Scientist: A tyrosine on a helix, next to a beta strand, stands out in this site on zebrafish MYLIP-A, an E3 ubiquitin-protein ligase. Our binder is a nanobody, with residues numbered sequentially along each chain rather than by an antibody scheme.

The target sequence is: MLCHVTRPDAVVMEIEVDAKANGEDCLNKVCRKLGIIEVDYFGLQFSGSKGENLWLNLRNRISQQMDNLTPCRLRLRVKFFVEPHLILQEQTRHLFFMHVKEDLHRGHLRMCSEQAQELSALLAQAEFGDYNQNTAKYWYTELCGSEPNQTTINSIIAKHKALEGLSQASVEYQALQLVSSLEHYGVEWHWARDAEAQRLAIGVGPEGIAICRDDFSLVNRISYPIIQIATQSGKSVYLTVTKESSDSVVLLFKLISNRAASGLYRAITETHAFYRCDT

The starting nanobody is: QVQLVESGGGLVQPGGSLRLSCAASGFTFSSNYMTWVRQAPGKGPEWIATITSGGSTWRDDSTKGRFTISRDNAKNTLYLQMTSLKPEDTALYYCTADIKTWTIDKGSEYDYRGPGTQVTVSS

Co-folded model of the target and the binder:
């Protein structure tokens, strides 16, 4: 079975696995080719038939999870983010950086304009090197996806000049430090609806679950210790949570598909397991 | 309470056919994906096929063309039609639903499965 694995830098790897291979077999081959020892931070993603962004279950056969196996199309992504200083390999930090770069380009990072300008300068230094007045305008347009206004460009220029002489590895590390300071660092977002069909954004992170409105305003936070039971059934996820001294409450989240609901369930259980063991 | 009860197993000769049934209750059957799994003595569980709520199917290549998964949502029943049976198909066959449960004190747990139905293929 042939897998096309897209790296965070858009480079496609061809990985051949046994027809009965599980997701772990493919991930291990990918990481071996990249020289990555720190496999536990990474996962493989694919698209569902309704446009869902799904993590390949590493313990199950690839063939029972994918709609199309000719070829099997996967994306290598960082699944669990940690503080940059905990990452042992420079190659691992580079993949974290490339993931962050893609998230900025797609507008998936929420940050203030000062932080976005600082990150843009770090990305420019990492990809293009020291500030160059002849070409920098083209660089910032490419990074931002559209032409920034002159005030924004001037701010990026000032920040970029301050990075003169810094190596690619140094500015990649600084970019990760900046992103790691953001409020929702390491949070994975899932769209759902509550029992009254109100749209929710469910953030699954190192410390627990953030229940937000569709504008990301916080409704509630649930720490992992108060989750007694998590159940996925069909398109629904149920959480039985303990209020303070006695009462249990069941929360309902309905997602667009069975696989999306399974994805939220696995995000909750696997994120809790990862950060409990890794910290 | 989720209940799954398999039936239709038995002793059959090589080349024979069987139709397995899984009667489901305690959940909204028509909204769940359903799966057939088999387990031979001394071996781990082996996935056979999954059917979506909408009737789309995935199946293992080793039984492709011989085994067909289907469902009747009006009867809350899952089926496995088996043909051209081989001695290697001898196993306990059971159904599962896409219902997973985890508890904080155990770390990880799932499995809503039935007790299974034995299929024995021998001359």
């Amino acid at each position: 079975m042939l897998c096309h694995v897209t790296r965070p830098d858009a480079v496609v790897m061809e990985i051949e696995v046994d027809a009965k291979a599980n997701g772990e077999d493919c991930l291990n081959k990918v990481c071996r080719k990249l020289g990555i020892i720190e496999v536990d931070y990474f996962g493989l993603q694919f698209s569902g038939s309704k446009g869902e962004n799904l993590w390949l279950n590493l313990r199950n056969r690839i063939s029972q999870q994918m709609d199309n196996l000719t070829p099997c199309r996967l994306r290598l992504r960082v699944k669990f983010f940690v503080e940059p200083h905990l990452i042992l390999q420079e190659q691992t930090r580079h993949l974290f950086f490339m993931h962050v770069k893609e998230d900025l380009h797609r507008g998936h990072l929420r940050m203030c304009s000062e932080q976005a300008q600082e990150l843009s300068a770090l990305l420019a230094q990492a990809e293009f090197g020291d500030y160059n007045q002849n070409t920098a305008k083209y660089w910032y347009t490419e990074l931002c996806g559209s032409e920034p206004n002159q005030t924004t460009i001037n701010s990026i220029i000032a920040k970029h000049k301050a990075l003169e002489g810094l190596s690619q590895a140094s500015v990649e590390y600084q970019a990760l430090q900046l992103v790691s300071s953001l409020e929702h660092y390491g949070v994975e977002w899932h769209w759902a609806r509550d029992a009254e069909a109100q749209r929710l954004a469910i953030g699954v992170g190192p410390e627990g679950i953030a229940i937000c409105r569709d504008d990301f305003s916080l409704v509630n936070r649930i720490s992992y210790p108060i989750i007694q039971i998590a159940t996925q059934s069909g398109k629904s996820v149920y959480l039985t949570v303990t209020k303070e001294s006695s009462d249990s409450v069941v929360l309902l989240f309905k997602l667009i598909s069975n696989r999306a609901a399974s994805g939220l369930y696995r995000a909750i259980t696997e994120t809790h397991a990862f950060y409990r063991c890794d910290t | 309470q989720v209940q799954l009860v398999e039936s239709g197993g038995g002793l059959v000769q090589p080349g024979g056919s069987l139709r397995l049934s899984c009667a489901a209750s305690g959940f909204t059957f028509s909204s769940n994906y359903m799966t057939w799994v088999r387990q031979a003595p001394g071996k781990g569980p082996e996935w056979i096929a999954t059917i979506t709520s909408g009737g789309s199917t995935w199946r293992d290549d080793s039984t492709k063309g011989r085994f067909t998964i289907s469902r009747d949502n009006a009867k809350n029943t899952l089926y496995l039609q088996m043909t051209s049976l081989k001695p290697e198909d001898t196993a306990l066959y059971y159904c599962t639903a896409d219902i997973k449960t985890w508890t904080i004190d155990k770390g990880s747990e799932y499995d809503y499965r039935g007790p299974g139905t034995q299929v024995t293929v021998s001359s």

How do they meet?

Colleague: The binder's CDR3 loop makes backbone hydrogen bonds along the target strand at Q228, A230 and Q232, and rests against that tyrosine, Y265. CDR1 and the framework add contacts. All the structures and binding outcomes here are computed, and none has been checked by experiment.

Scientist: The first change is Y33T in CDR1, where the binder's tyrosine lies against target N258. What happens?

Colleague: It is predicted to diminish binding sharply, and no reliable bound arrangement emerges. Threonine is probably too short to cover the surface the ring does. The starting design remains the current lead.

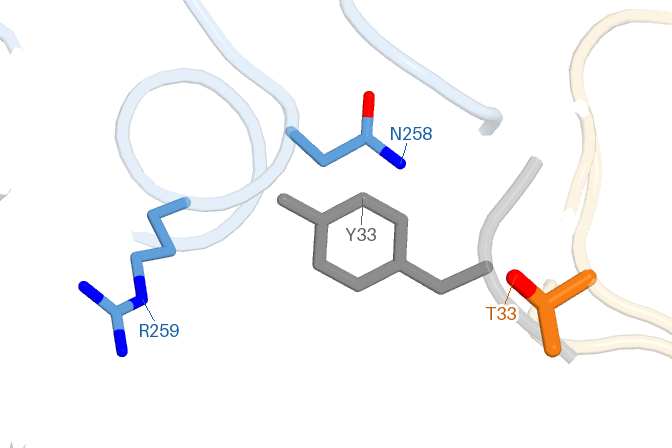
Binder change Y33T near target N258 and R259, with the old side chain in gray, the new one in orange and target residues in blue. The close-ups each come from a single predicted structure, whose polar contacts are dashed; the text goes by what most predictions agree on, which may be fewer bonds.

Scientist: What about K106M in CDR3? That lysine has no consistent partner on the target.

Colleague: This too is predicted to diminish binding greatly, leaving the nanobody's placement uncertain. Methionine swaps a charge for a greasy side chain, but the contacts don't explain the loss.

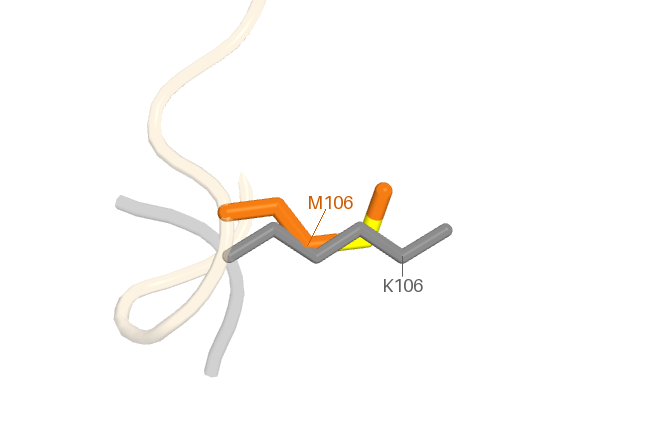
Binder change K106M, with no target residue near enough to draw.

Scientist: And K106E, which reverses the charge on that same unpartnered residue?

Colleague: That is predicted to boost binding, and the design becomes the current lead. E106 finds no lasting contact either. Given the methionine result, removing the positive charge is not enough. A negative charge might help through longer-range attraction or the loop's shape, though that is conjecture.

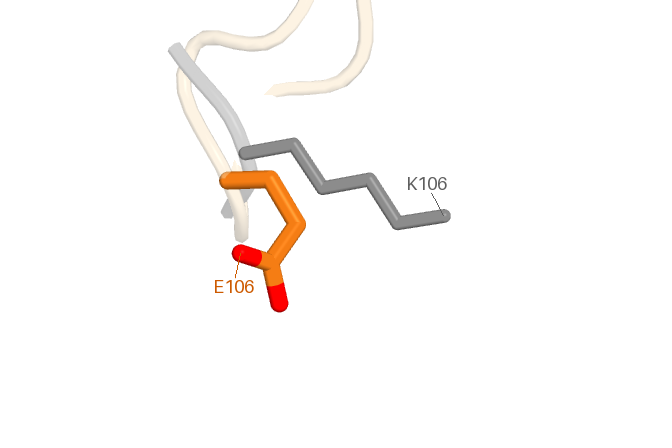
Binder change K106E, with no target residue within drawing range.

Scientist: With E106 kept, next is D98Q in CDR3. Binder D98 hydrogen-bonds to target N258 and has backbone-mediated bonds with Q232 and G234.

Colleague: Glutamine is predicted to diminish binding severely, and the complex has no dependable geometry. Aspartate seems to tie the target's strand and helix to the loop at one spot, where a longer, neutral side chain may not fit.

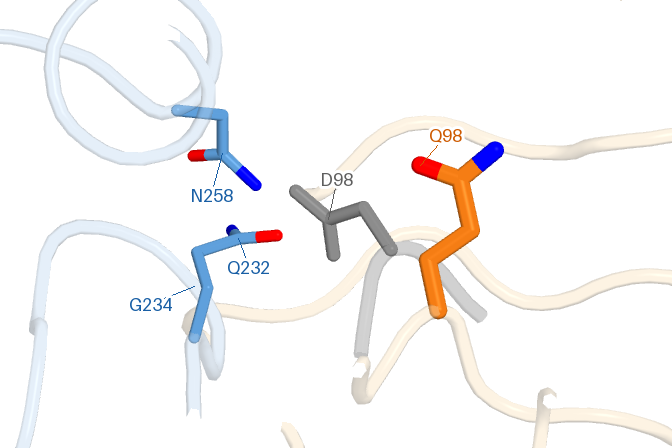
Binder change D98Q beside target Q232, G234 and N258.

Scientist: Farther along CDR3, I104 pairs its backbone with target Q228 and touches Q228 and H272. How does I104Y fare?

Colleague: It is predicted to diminish binding. Y104 keeps both Q228 interactions but touches target P225 instead of H272, while binder N32 gains a hydrogen bond to the backbone of target G234. Perhaps the hydroxyl, which is costly to bury without a partner, steers the side chain away from the helix.

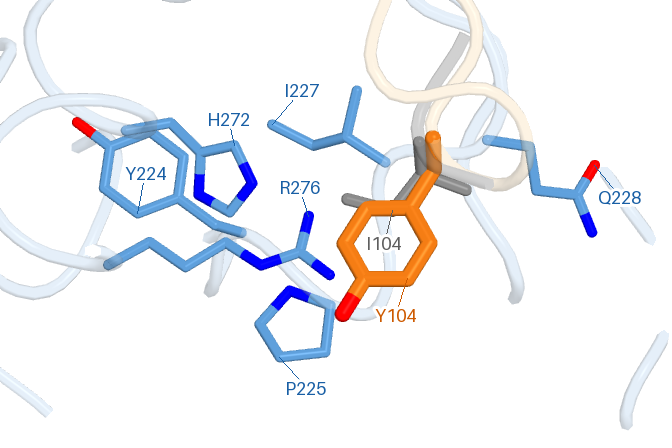
Binder change I104Y among target Y224, P225, I227, Q228, H272 and R276.

Scientist: Suppose that isoleucine, against target Q228 and H272, gets I104F instead.

Colleague: Phenylalanine is predicted to boost binding, so it joins the current lead. It keeps the backbone bond and nestles among target I227, Q228, I229, A230, I268 and H272. Elsewhere, binder E46 gains a salt bridge to target K20, and binder W102 loses touch with H272. This largely hydrophobic patch between strand and helix appears to suit a ring, provided it lacks tyrosine's polar tip.

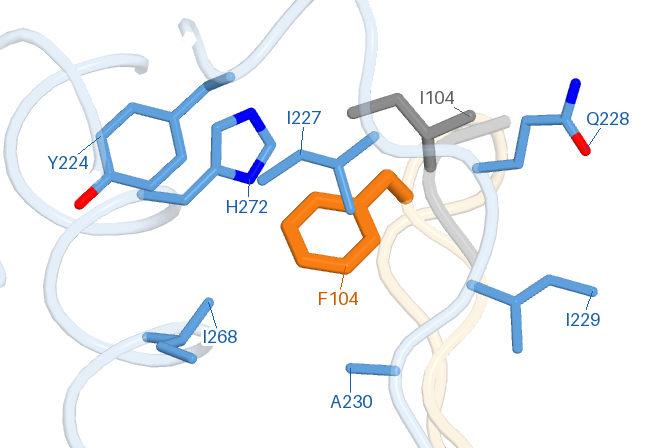
Binder change I104F among target Y224, I227, Q228, I229, A230, I268 and H272.

Scientist: Now W58S/W102I. In CDR2, W58 leans on target Q64 and hydrogen-bonds to its backbone. In CDR3, W102 pairs backbones with target A230 and lies against Y265 and T269.

Colleague: Together they are predicted to diminish binding. S58 has no steady contact, whereas I102 retains the tryptophan's partners and binder F104 reaches target T269. The binder also loses links from S31 to target N258, E46 to K20 and W47 to S63. Losing the W58 ring is a plausible cause, but the two changes can't be separated.

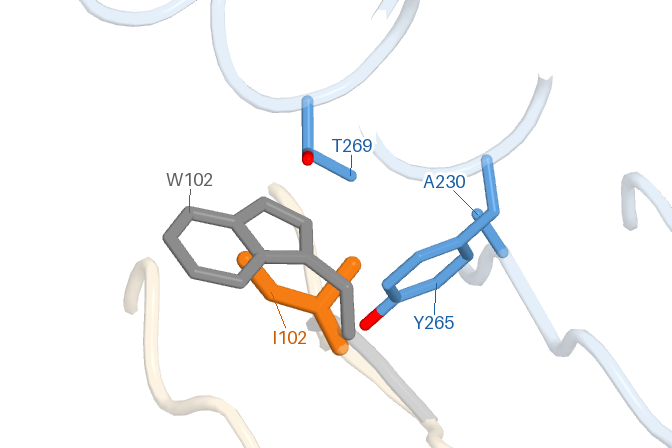
Binder change W102I beside target A230, Y265 and T269.

Scientist: What of K100S/W102S? Binder K100 pairs backbones with target Q232, and both K100 and W102 rest on Y265.

Colleague: That pair is predicted to diminish binding drastically, with no trustworthy docked structure. Serines could still offer backbone bonds, so I infer that the strand pairing needs support from larger side chains covering the helix. Which replacement matters more is unclear.

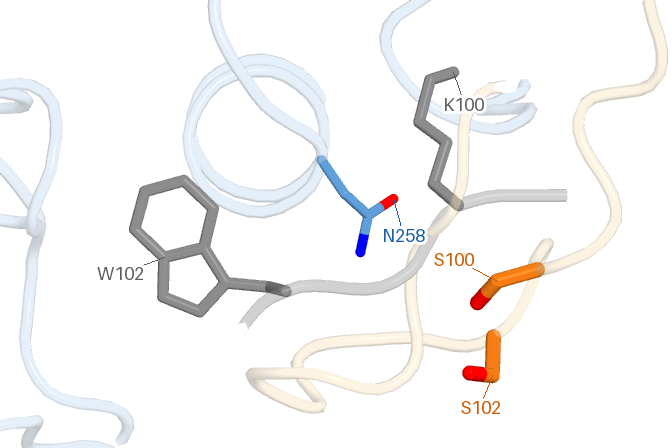
Binder changes K100S/W102S near target N258, with the old binder overlaid on the new pose.

Scientist: Between those positions, binder T101 hydrogen-bonds to target T231. What does T101V do?

Colleague: Predicted binding is about the same, and the current lead keeps threonine. Valine sits against T231 without the hydrogen bond, and the bridge from binder E46 to target K20 disappears. Its similar branched shape may compensate for the missing hydroxyl.

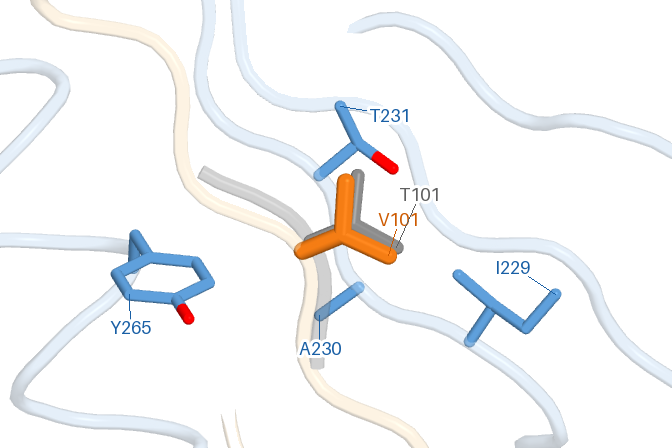
Binder change T101V beside target I229, A230, T231 and Y265.

Scientist: Then K100R/W102Y, replacing the two residues that rest on target Y265 and pair with Q232 and A230?

Colleague: This design is predicted to boost binding, and both changes enter the current lead. The backbone bonds and Y265 contacts persist. R100 adds a hydrogen bond to target Q232, although it lies near the like-charged R266. Y102 still touches target T269, and both contacts and hydrogen-bonds to H272. Binder F104 also reaches target Y224, and binder D105 gains a backbone hydrogen bond to R276. Adding polar bonds while keeping the helix covered probably helps, but neither change can take sole credit.

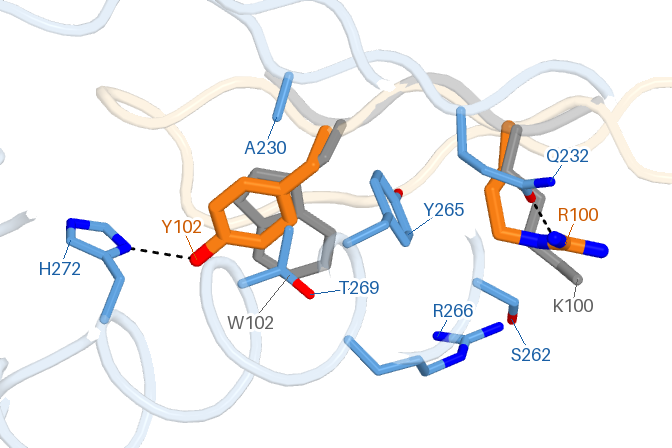
Binder changes K100R/W102Y among target A230, Q232, S262, Y265, R266, T269 and H272.

Scientist: From there, consider R100K/Y102L. The outgoing residues share target Y265 and hydrogen-bond to Q232 and H272, respectively.

Colleague: The combination is predicted to diminish binding steeply, and its position on the target is unresolved. Leucine has neither ring nor hydroxyl, and lysine offers fewer hydrogen-bonding options than arginine. Either or both could be responsible.

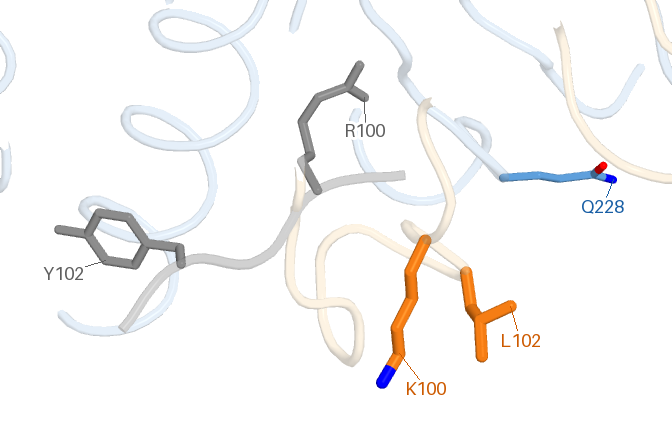
Binder changes R100K/Y102L near target Q228, with the old binder overlaid on the new pose.

Scientist: How about D98N/I99N? Binder D98 still links target Q232, G234 and N258, and its neighbor I99 touches S233.

Colleague: These changes are predicted to diminish binding heavily, with no credible complex to inspect. Asparagine nearly matches aspartate in size, so this and D98Q hint that the charge matters. However, losing I99's hydrophobic side chain could also account for it.

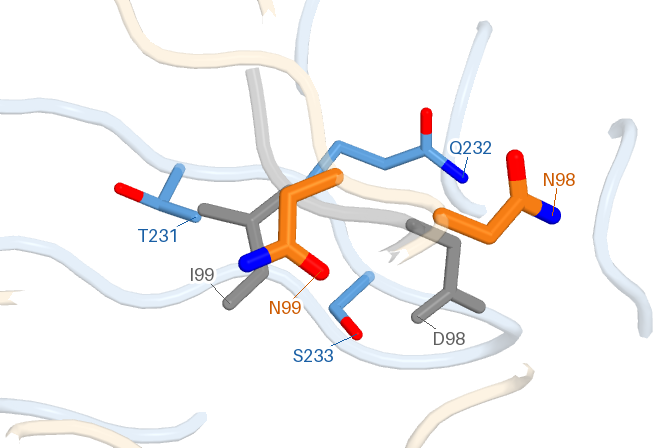
Binder changes D98N/I99N near target T231, Q232 and S233, with the old binder overlaid on the new pose.

Scientist: Take R100K/T101V. Binder R100 engages target Q232 and Y265, while T101 bonds to T231.

Colleague: That is predicted to diminish binding by a wide margin. K100 keeps the backbone pairing and Y265 contact, but lacks the extra Q232 bond and remains near target R266. V101 only grazes target I229, A230, T231 and Y265. Binder W58 trades its hydrogen bond with target Q64 for contacts with Q65, M66 and D67. Binder D60 loses its salt bridge to target R61, and D98 its bond to G234. Since valine is tolerated in the earlier design, suspicion falls on lysine, but position 102 now differs too, so the effects may depend on one another.

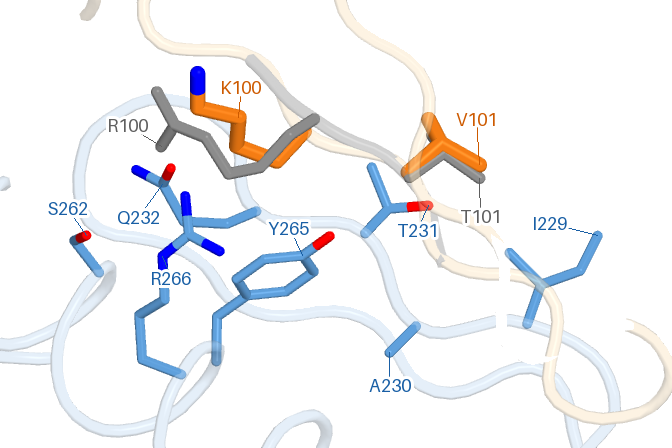
Binder changes R100K/T101V among target I229, A230, T231, Q232, S262, Y265 and R266.

Scientist: And T101D alone, replacing the threonine that bonds to target T231?

Colleague: Aspartate is predicted to diminish binding dramatically, and no convincing bound structure results. A charge may be hard to accommodate against the target strand, and aspartate favors strand geometry less than threonine or valine does.

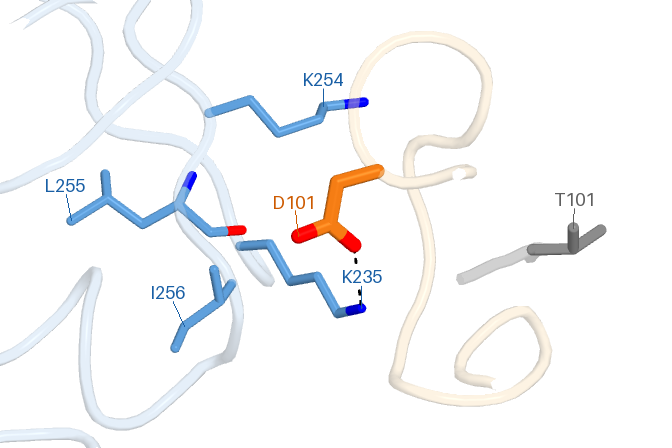
Binder change T101D near target K235, K254, L255 and I256, with the old binder overlaid on the new pose.

Scientist: Which design comes out best overall?

Colleague: The one carrying K100R/W102Y/I104F/K106E, a set predicted to boost binding greatly over the start.

Its sequence is: QVQLVESGGGLVQPGGSLRLSCAASGFTFSSNYMTWVRQAPGKGPEWIATITSGGSTWRDDSTKGRFTISRDNAKNTLYLQMTSLKPEDTALYYCTADIRTYTFDEGSEYDYRGPGTQVTVSS

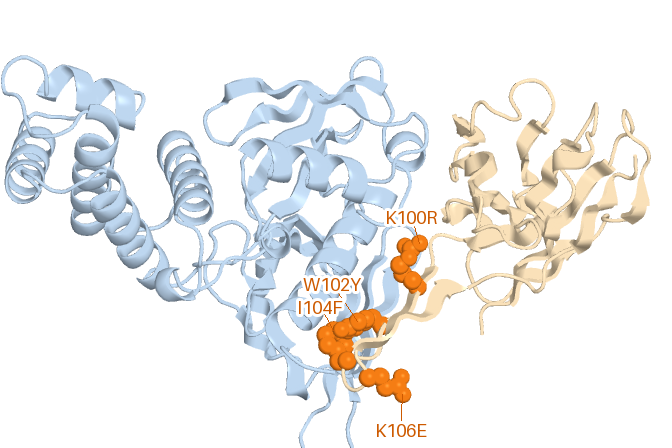
The whole final complex, with the target in pale blue, the binder in pale orange and side chains that differ from the start as orange spheres.

Scientist: So what does this target want from a binder?

Colleague: The predictions favor a CDR3 that pairs its backbone with target Q228, A230 and Q232 while its side chains cover the helix around Y265. On the binder, that means arginine at 100 together with tyrosine at 102, a nonpolar ring at 104, and a small, branched, uncharged residue at 101, with threonine the safer choice. They also favor aspartate at 98 and, for reasons the contacts don't reveal, glutamate at 106.

Around that core, the best design keeps binder Y33 against target N258, W47 and W58 against Q64, and salt bridges from binder D60 and E109 to target R61 and R266. The predictions argue against shrinking Y33, trimming 100 and 102 together, or introducing an amide at 98, aspartate at 101, tyrosine at 104 or methionine at 106.